# Fitting a minibinder to a pyridoxamine 5'-phosphate oxidase domain

A surface built largely from loops poses a mixed chemical problem: aromatic rings offer area to cover, while exposed backbone groups and charged side chains are costly to take out of water. The target here, a pyridoxamine 5'-phosphate oxidase N-terminal domain-containing protein from Actinomycetes, presented such a site to a 93-residue helical minibinder.

Target sequence: MSDSESLPVAVRDRLAQEKNVWLCTVRPDGSAHVTPVWFVFLRGSWWIGTDASSVKVRNIEKFSRVSLALEDGRLPVVAEGEAVLHRGLFPEEITDAFAAKYGWDVSAPYTPDGDRVLLEVPVRRWLLAGTAQ

Starting binder: SVDDLNDPELVAYLRVEAIASQAELKRQTAELIASEELDEDQKEKVRKAKEYGLQLLQEILQQLANGDDPQEVRKRLVSVIGAQEQFVQEQQN

Predicted complex (target, then binder):
Amino acid sequence: MSDSESLPVAVRDRLAQEKNVWLCTVRPDGSAHVTPVWFVFLRGSWWIGTDASSVKVRNIEKFSRVSLALEDGRLPVVAEGEAVLHRGLFPEEITDAFAAKYGWDVSAPYTPDGDRVLLEVPVRRWLLAGTAQ
Amino acid sequence: SVDDLNDPELVAYLRVEAIASQAELKRQTAELIASEELDEDQKEKVRKAKEYGLQLLQEILQQLANGDDPQEVRKRLVSVIGAQEQFVQEQQN
């Protein structure tokens, strides 16, 4: 189900080409936090690099269930899963994918003393507009 | 296309882009610092990131002036610009 090879071609193309996904995390008080992020989709997972002190990271540390939605609401691509936080060196395959898609070193901090983390979201469930997207 | 530029053309393009990026970083961070959405700790983080970003862009301009390989400088500049864009977006959300 999470294997990108089983997804409709149109969905695979959007995952490869679209810059932003809306990431929804849950705050400790149960309220939603929704923010746009850059991402790559590889091996059935969404990959997102972010500042270790961000709201999304703090939310995930407390409750790992997340949802992701691509921008075009007329042709919804929505995924649900449990986020995994990876600390330490980013895998080369992931940094290469971000470099190819965005020209950006996703592992580079914004300041010399900054810290980055890598979020992986293996997809548990897809909510797609129709079956022949 | 930028990929079709010879080395002197690429150097000229990258210089313009780096200078434009310095101006944009100043503008974006000024907006964040003026915002009532951020507290003083967050504003100080923005000031530090601005200073670091401007330093990196100045280093890129120096690399171009020193005759460093413009293809390698291009890769660095693209990454610095992307980081700038993502930093600003993360402060607003």

All structures and changes in binding were computed, and none was checked by experiment. Each step made one mutation in the binder and was compared with the working design, the best one up to that point.

## Helix 3 and the aromatic surface

The predicted affinity conferred by G82N exceeded that of the starting design. Gly82, in helix 3, had only grazed the target's Trp38 and Trp104. Asparagine lay against both rings and hydrogen-bonded to the backbone of target Tyr102, so it probably helped by filling space while finding a partner for its amide. G82N entered the working design.

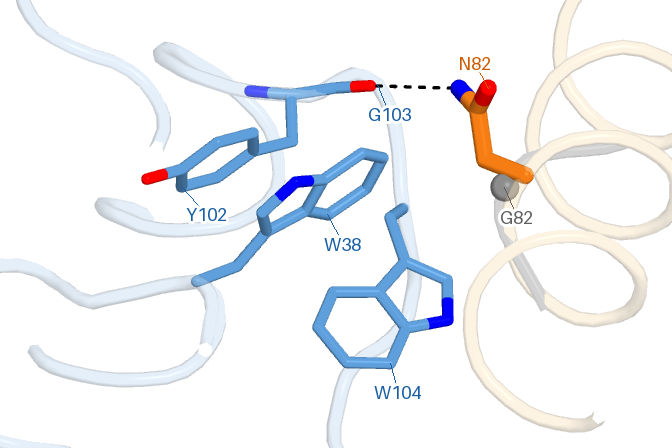
G82N beside target Trp38, Tyr102, Gly103 and Trp104, with the old side chain gray, the new one orange and target residues blue, as in all close-ups. Dashes in these pictures mark polar contacts in a single prediction; the text follows the consensus of the predictions, so the two can differ.

When F87E was applied, modelled binding weakened sharply. Phe87, further along helix 3, had rested on target Tyr110. The glutamate variant could not be placed with confidence, so its contacts were unknown, although a carboxylate is a plausibly poor substitute for a ring against another ring. Phe87 stayed.

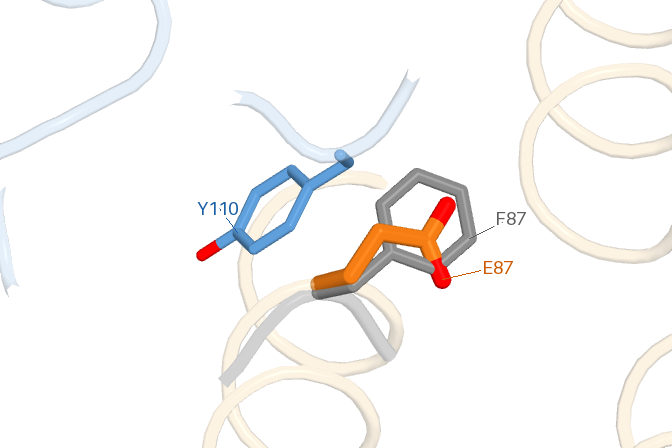
F87E with target Tyr110.

A83N greatly improved predicted binding. Ala83 of helix 3 had made only glancing contact with target Trp104 and Tyr110. Asparagine pressed against both, and formed hydrogen bonds to Trp104 and to the backbone of target Ala108 and Pro109. An amide can both donate and accept hydrogen bonds, which seemed to suit this stretch of loop.

There were losses elsewhere: binder Glu85 left target Trp38, and binder Glu90 gave up its hydrogen bond to the target's Asp51 backbone and its salt bridge to Arg116. The new contacts apparently outweighed them, and A83N was carried forward.

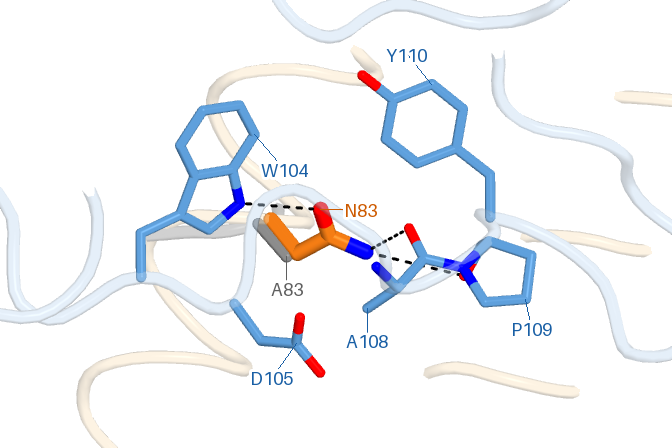
A83N among target Trp104, Asp105, Ala108, Pro109 and Tyr110.

## A binder loop and helix 2

Computed affinity after D39N was essentially unchanged. Neither aspartate nor asparagine at this loop position made lasting contact with the target, so the charge probably had little to act on. The mutation was not kept.

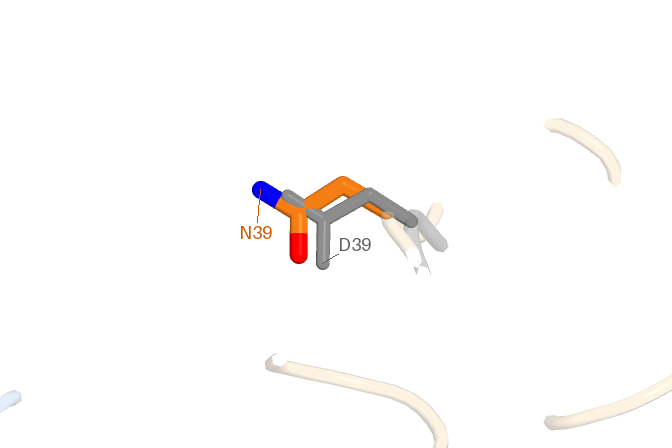
D39N, with no target residue near enough to draw.

K48A was expected to leave affinity about intact. Lys48 in helix 2 had leaned on target Thr111, which alanine hardly reached, suggesting that this contact contributed little. The working design retained lysine.

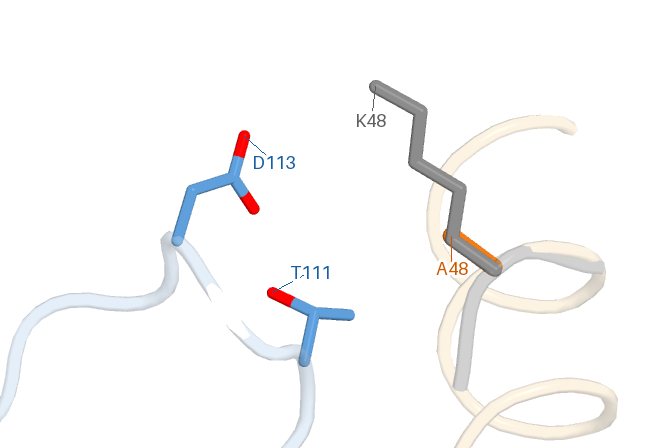
K48A near target Thr111 and Asp113.

## Around target Tyr110

Against the target, the F87I variant was predicted to perform far worse than the working design. Isoleucine still touched target Tyr110, but binder Asn83, a helical turn away, lost its packing on target Trp104 and its hydrogen bonds to the Ala108 and Pro109 backbone. Binder Glu90 regained its salt bridge to target Arg116, evidently without making up the difference. Taken with F87E, this suggested that position 87 needed more than hydrophobicity: the flat ring may have held Tyr110 and its loop where Asn83 could engage them. F87I was rejected.

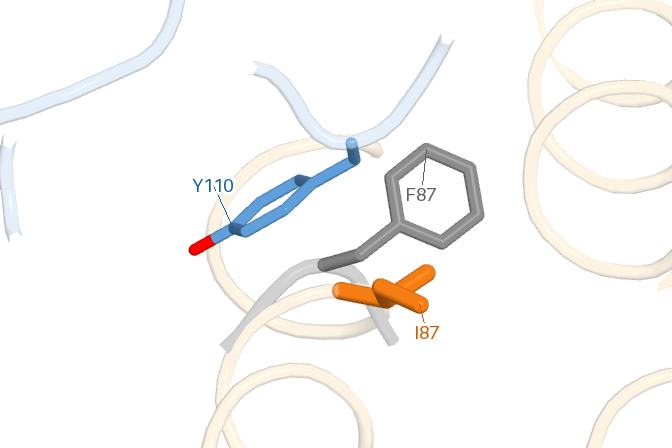
F87I with target Tyr110.

The predicted affinity conferred by Y52T trailed that of the working design. Tyr52 in helix 2 had spanned target Tyr110, Thr111 and Pro112. The shorter threonine reached only the latter pair, and binder Asn83 lost its bond to the target's Pro109 backbone. Here too, a large ring seemed to support neighboring polar contacts, and Tyr52 remained.

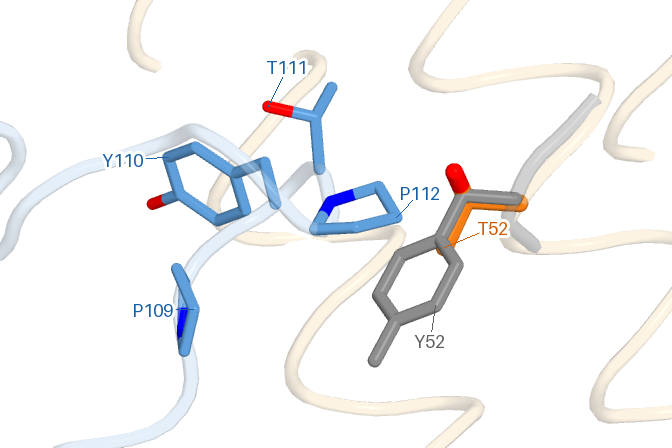
Y52T beside target Pro109, Tyr110, Thr111 and Pro112.

With Q86E in helix 3, modelled binding weakened. Like glutamine, glutamate lay on target Trp38 and Trp104, and it added a hydrogen bond to Tyr110. Binder Asn82 also gained a bond to the target's Gly103 backbone, and binder Glu85 engaged target Lys19 and Trp38. However, binder Asn83 lost its bonds to the target's Ala108 and Pro109 backbone, and binder Glu90 no longer packed against Tyr110.

The mutation barely altered side-chain shape, so placing a charge against the tryptophans was a likely cost. Extra contacts did not guarantee a better design, and Gln86 was kept.

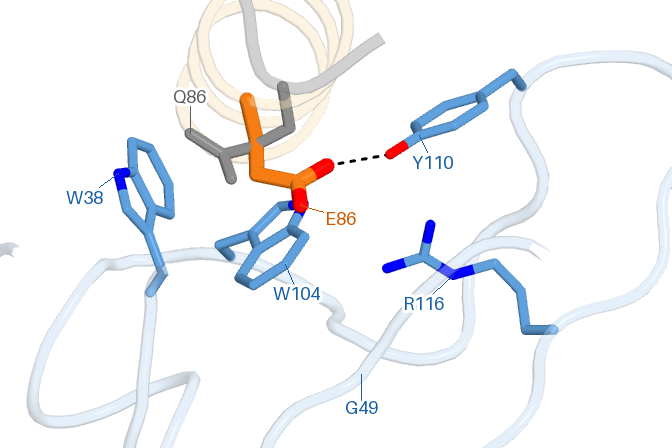
Q86E among target Trp38, Gly49, Trp104, Tyr110 and Arg116.

## Helix 1 and the length of helix 3

T29S had no appreciable effect on predicted binding. Neither threonine nor serine at this helix 1 position engaged the target steadily. Binder Gln86 picked up contact with target Tyr110, to no evident benefit, and the mutation was set aside.

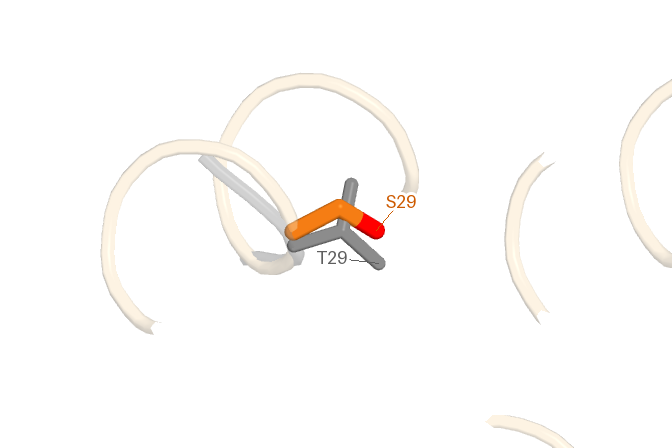
T29S, with no target residue within drawing distance.

Computed affinity after E85N stayed about level. Glu85 in helix 3 had no persistent target partner in the working design, and asparagine found none. Binder Asn82 gained a hydrogen bond to the target's Gly103 backbone, but this brought no clear advantage. Glu85 stayed.

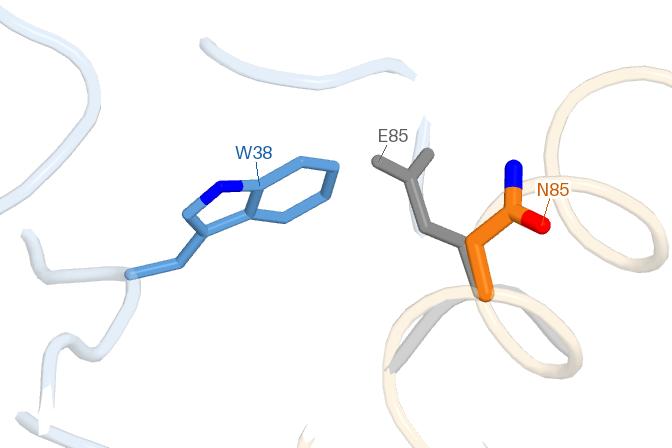
E85N near target Trp38.

E90A was expected to lower affinity. Glu90, near the end of helix 3, had hydrogen-bonded to target Thr50 and Tyr110 while lying against the Tyr110 ring. Alanine kept none of these contacts. Although the Arg116 salt bridge was already gone, the glutamate apparently still mattered through its reach and its ability to accept hydrogen bonds. It was retained.

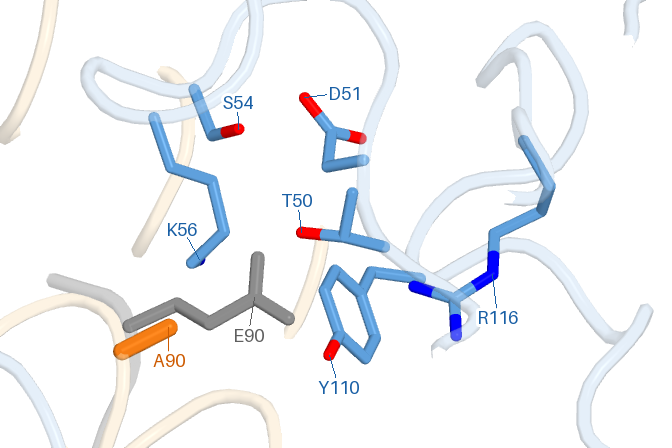
E90A with target Thr50, Asp51, Ser54, Lys56, Tyr110 and Arg116.

The N82P variant was predicted to perform far worse than the working design. The binder shifted on the target, and proline met Tyr110 in place of the Trp38, Trp104 and Tyr102 contacts made by asparagine. Binder Lys45 lost target Asp51 and Ser53, and binder Val78 left target Gly103. New contacts formed from binder Ser79 to target Asp105 and from binder Glu90 to target Thr50 and the Asp51 backbone. Proline lacks the backbone NH that a helix relies on, so distortion of helix 3 may have compounded the loss of the side-chain amide. Asn82 remained.

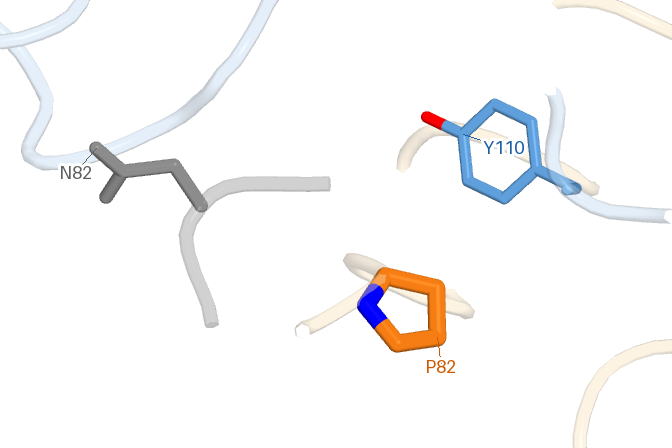
N82P with target Tyr110, the old binder overlaid on the new pose.

## Where helices 2 and 3 met the target's loops

The predicted affinity conferred by K45R roughly equalled that of the working design. Lys45 in helix 2 had formed a salt bridge with target Asp51 and a hydrogen bond with Ser53. Arginine merely brushed Ser53 and Thr111, which implied that those polar bonds were worth little, perhaps because water competed for them. K45R was not adopted.

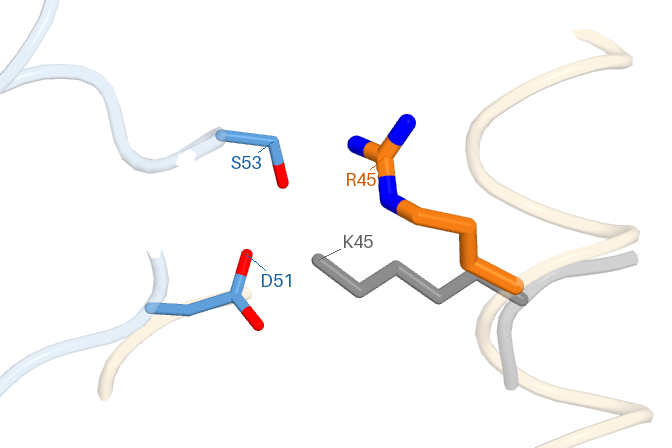
K45R near target Asp51 and Ser53.

When S79N was applied, modelled binding weakened. Ser79 in helix 3 had shared a backbone-to-backbone hydrogen bond with target Gly103 and also bonded to the backbone of Asp105. Asparagine kept a bond to Asp105 and packed against that residue and Trp104, but the Gly103 bond disappeared, as did the bond from binder Asn83 to target Ala108. The larger side chain may have kept the backbones from approaching closely. Ser79 stayed.

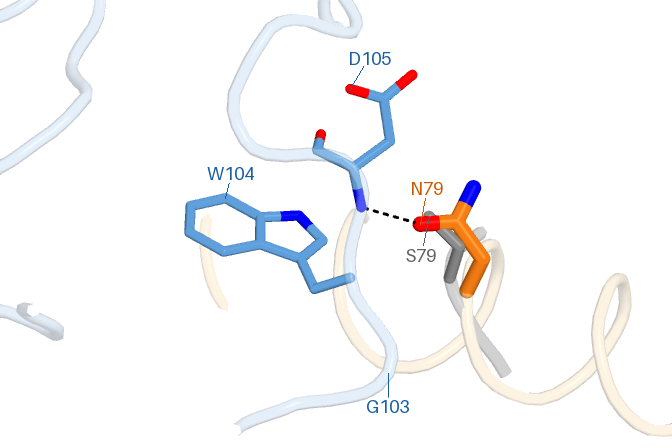
S79N beside target Gly103, Trp104 and Asp105.

K48T made little difference to predicted binding. Threonine rested on target Thr111, as lysine had. Together with K48A, this indicated that neither length nor positive charge mattered much at this helix 2 position. Lysine was left in place.

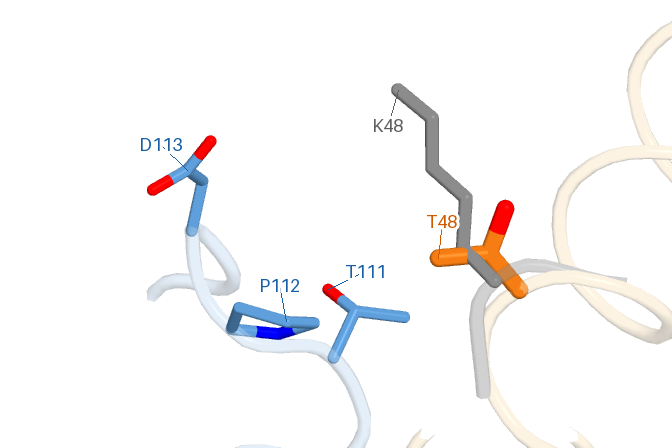
K48T near target Thr111, Pro112 and Asp113.

Computed affinity after K45F improved. Phenylalanine gave up the lysine's bonds to target Asp51 and Ser53 and settled against Tyr110 and Thr111. K45R had already suggested that those bonds were dispensable, and covering the Tyr110 loop with another ring seemed a better use of the position. K45F joined the working design.

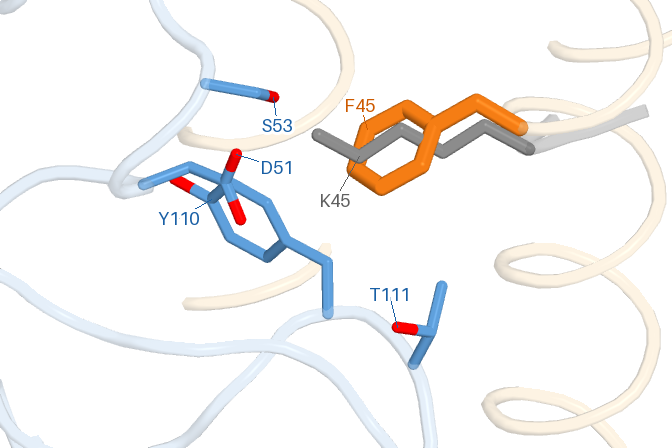
K45F with target Asp51, Ser53, Tyr110 and Thr111.

S79E was expected to lower affinity. Glutamate only skimmed target Gly103 and Trp104, and lost the serine's hydrogen bonds to the Gly103 and Asp105 backbone. Binder Asn82 gained a bond to the Gly103 backbone, apparently too little to compensate. Repulsion from Asp105 may have contributed, but neutral asparagine had also fared worse, making size the more likely shared cause. Serine was kept.

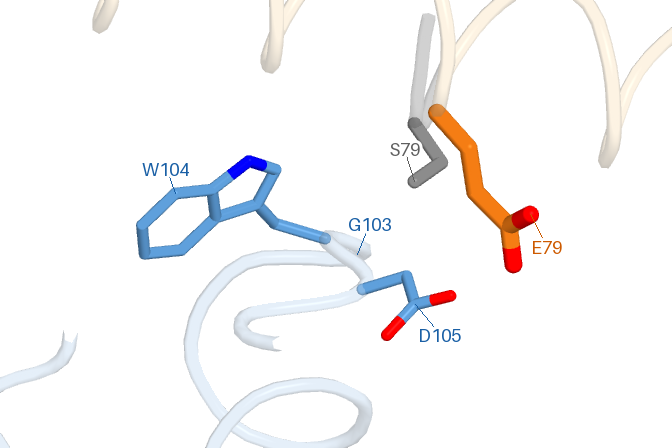
S79E beside target Gly103, Trp104 and Asp105.

## The binder's C-terminal loop

The N93Q variant was predicted to perform on par with the working design. Asn93 had touched target Thr35 and used its own backbone to hydrogen-bond to target His33. Glutamine preserved the Thr35 contact but lost the bond, which may have counted for little at a mobile chain end. The mutation was not kept.

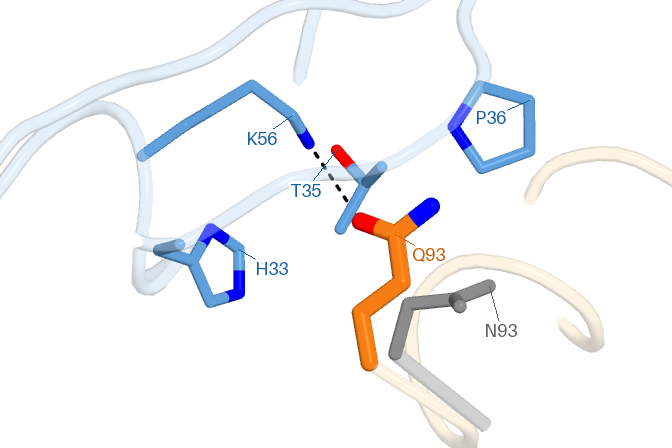
N93Q near target His33, Thr35, Pro36 and Lys56.

## What this target wanted from a binder

The best design carried K45F/G82N/A83N. It was predicted to bind far better than the starting design, and its interface was modelled with confidence.

Final binder: SVDDLNDPELVAYLRVEAIASQAELKRQTAELIASEELDEDQKEFVRKAKEYGLQLLQEILQQLANGDDPQEVRKRLVSVINNQEQFVQEQQN

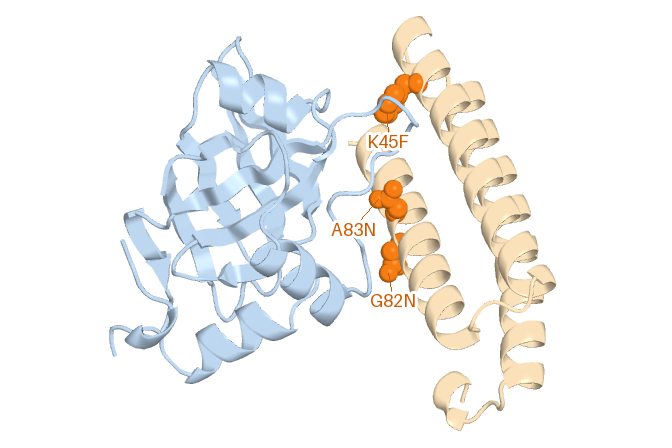
The whole final complex, with the target pale blue, the binder pale orange and the side chains that differ from the start shown as orange spheres.

The predictions favored aromatic side chains at binder positions 45, 52 and 87, gathered around target Tyr110. They favored neutral amides at 82, 83 and 86, lying along the target's tryptophans, with Asn82 and Asn83 also bonding to exposed target backbone. Position 79 did best with a small serine close to the target's Gly103 to Asp105 loop, and position 90 with a glutamate that reached target Thr50 and Tyr110. Binder Ala49, Val78 and Gln89 also made contact but were never varied, while positions 29, 39, 48, 85 and 93 tolerated the mutations tried.

The predictions argued against giving up the rings at 52 or 87, placing negative charge at 86 or 87, enlarging 79, trimming 90 or putting proline at 82. They also cautioned against judging a mutation by its own contacts alone, since several variants with lower predicted affinity gained or kept local contacts while loosening the hold of binder Asn83 on the target's backbone.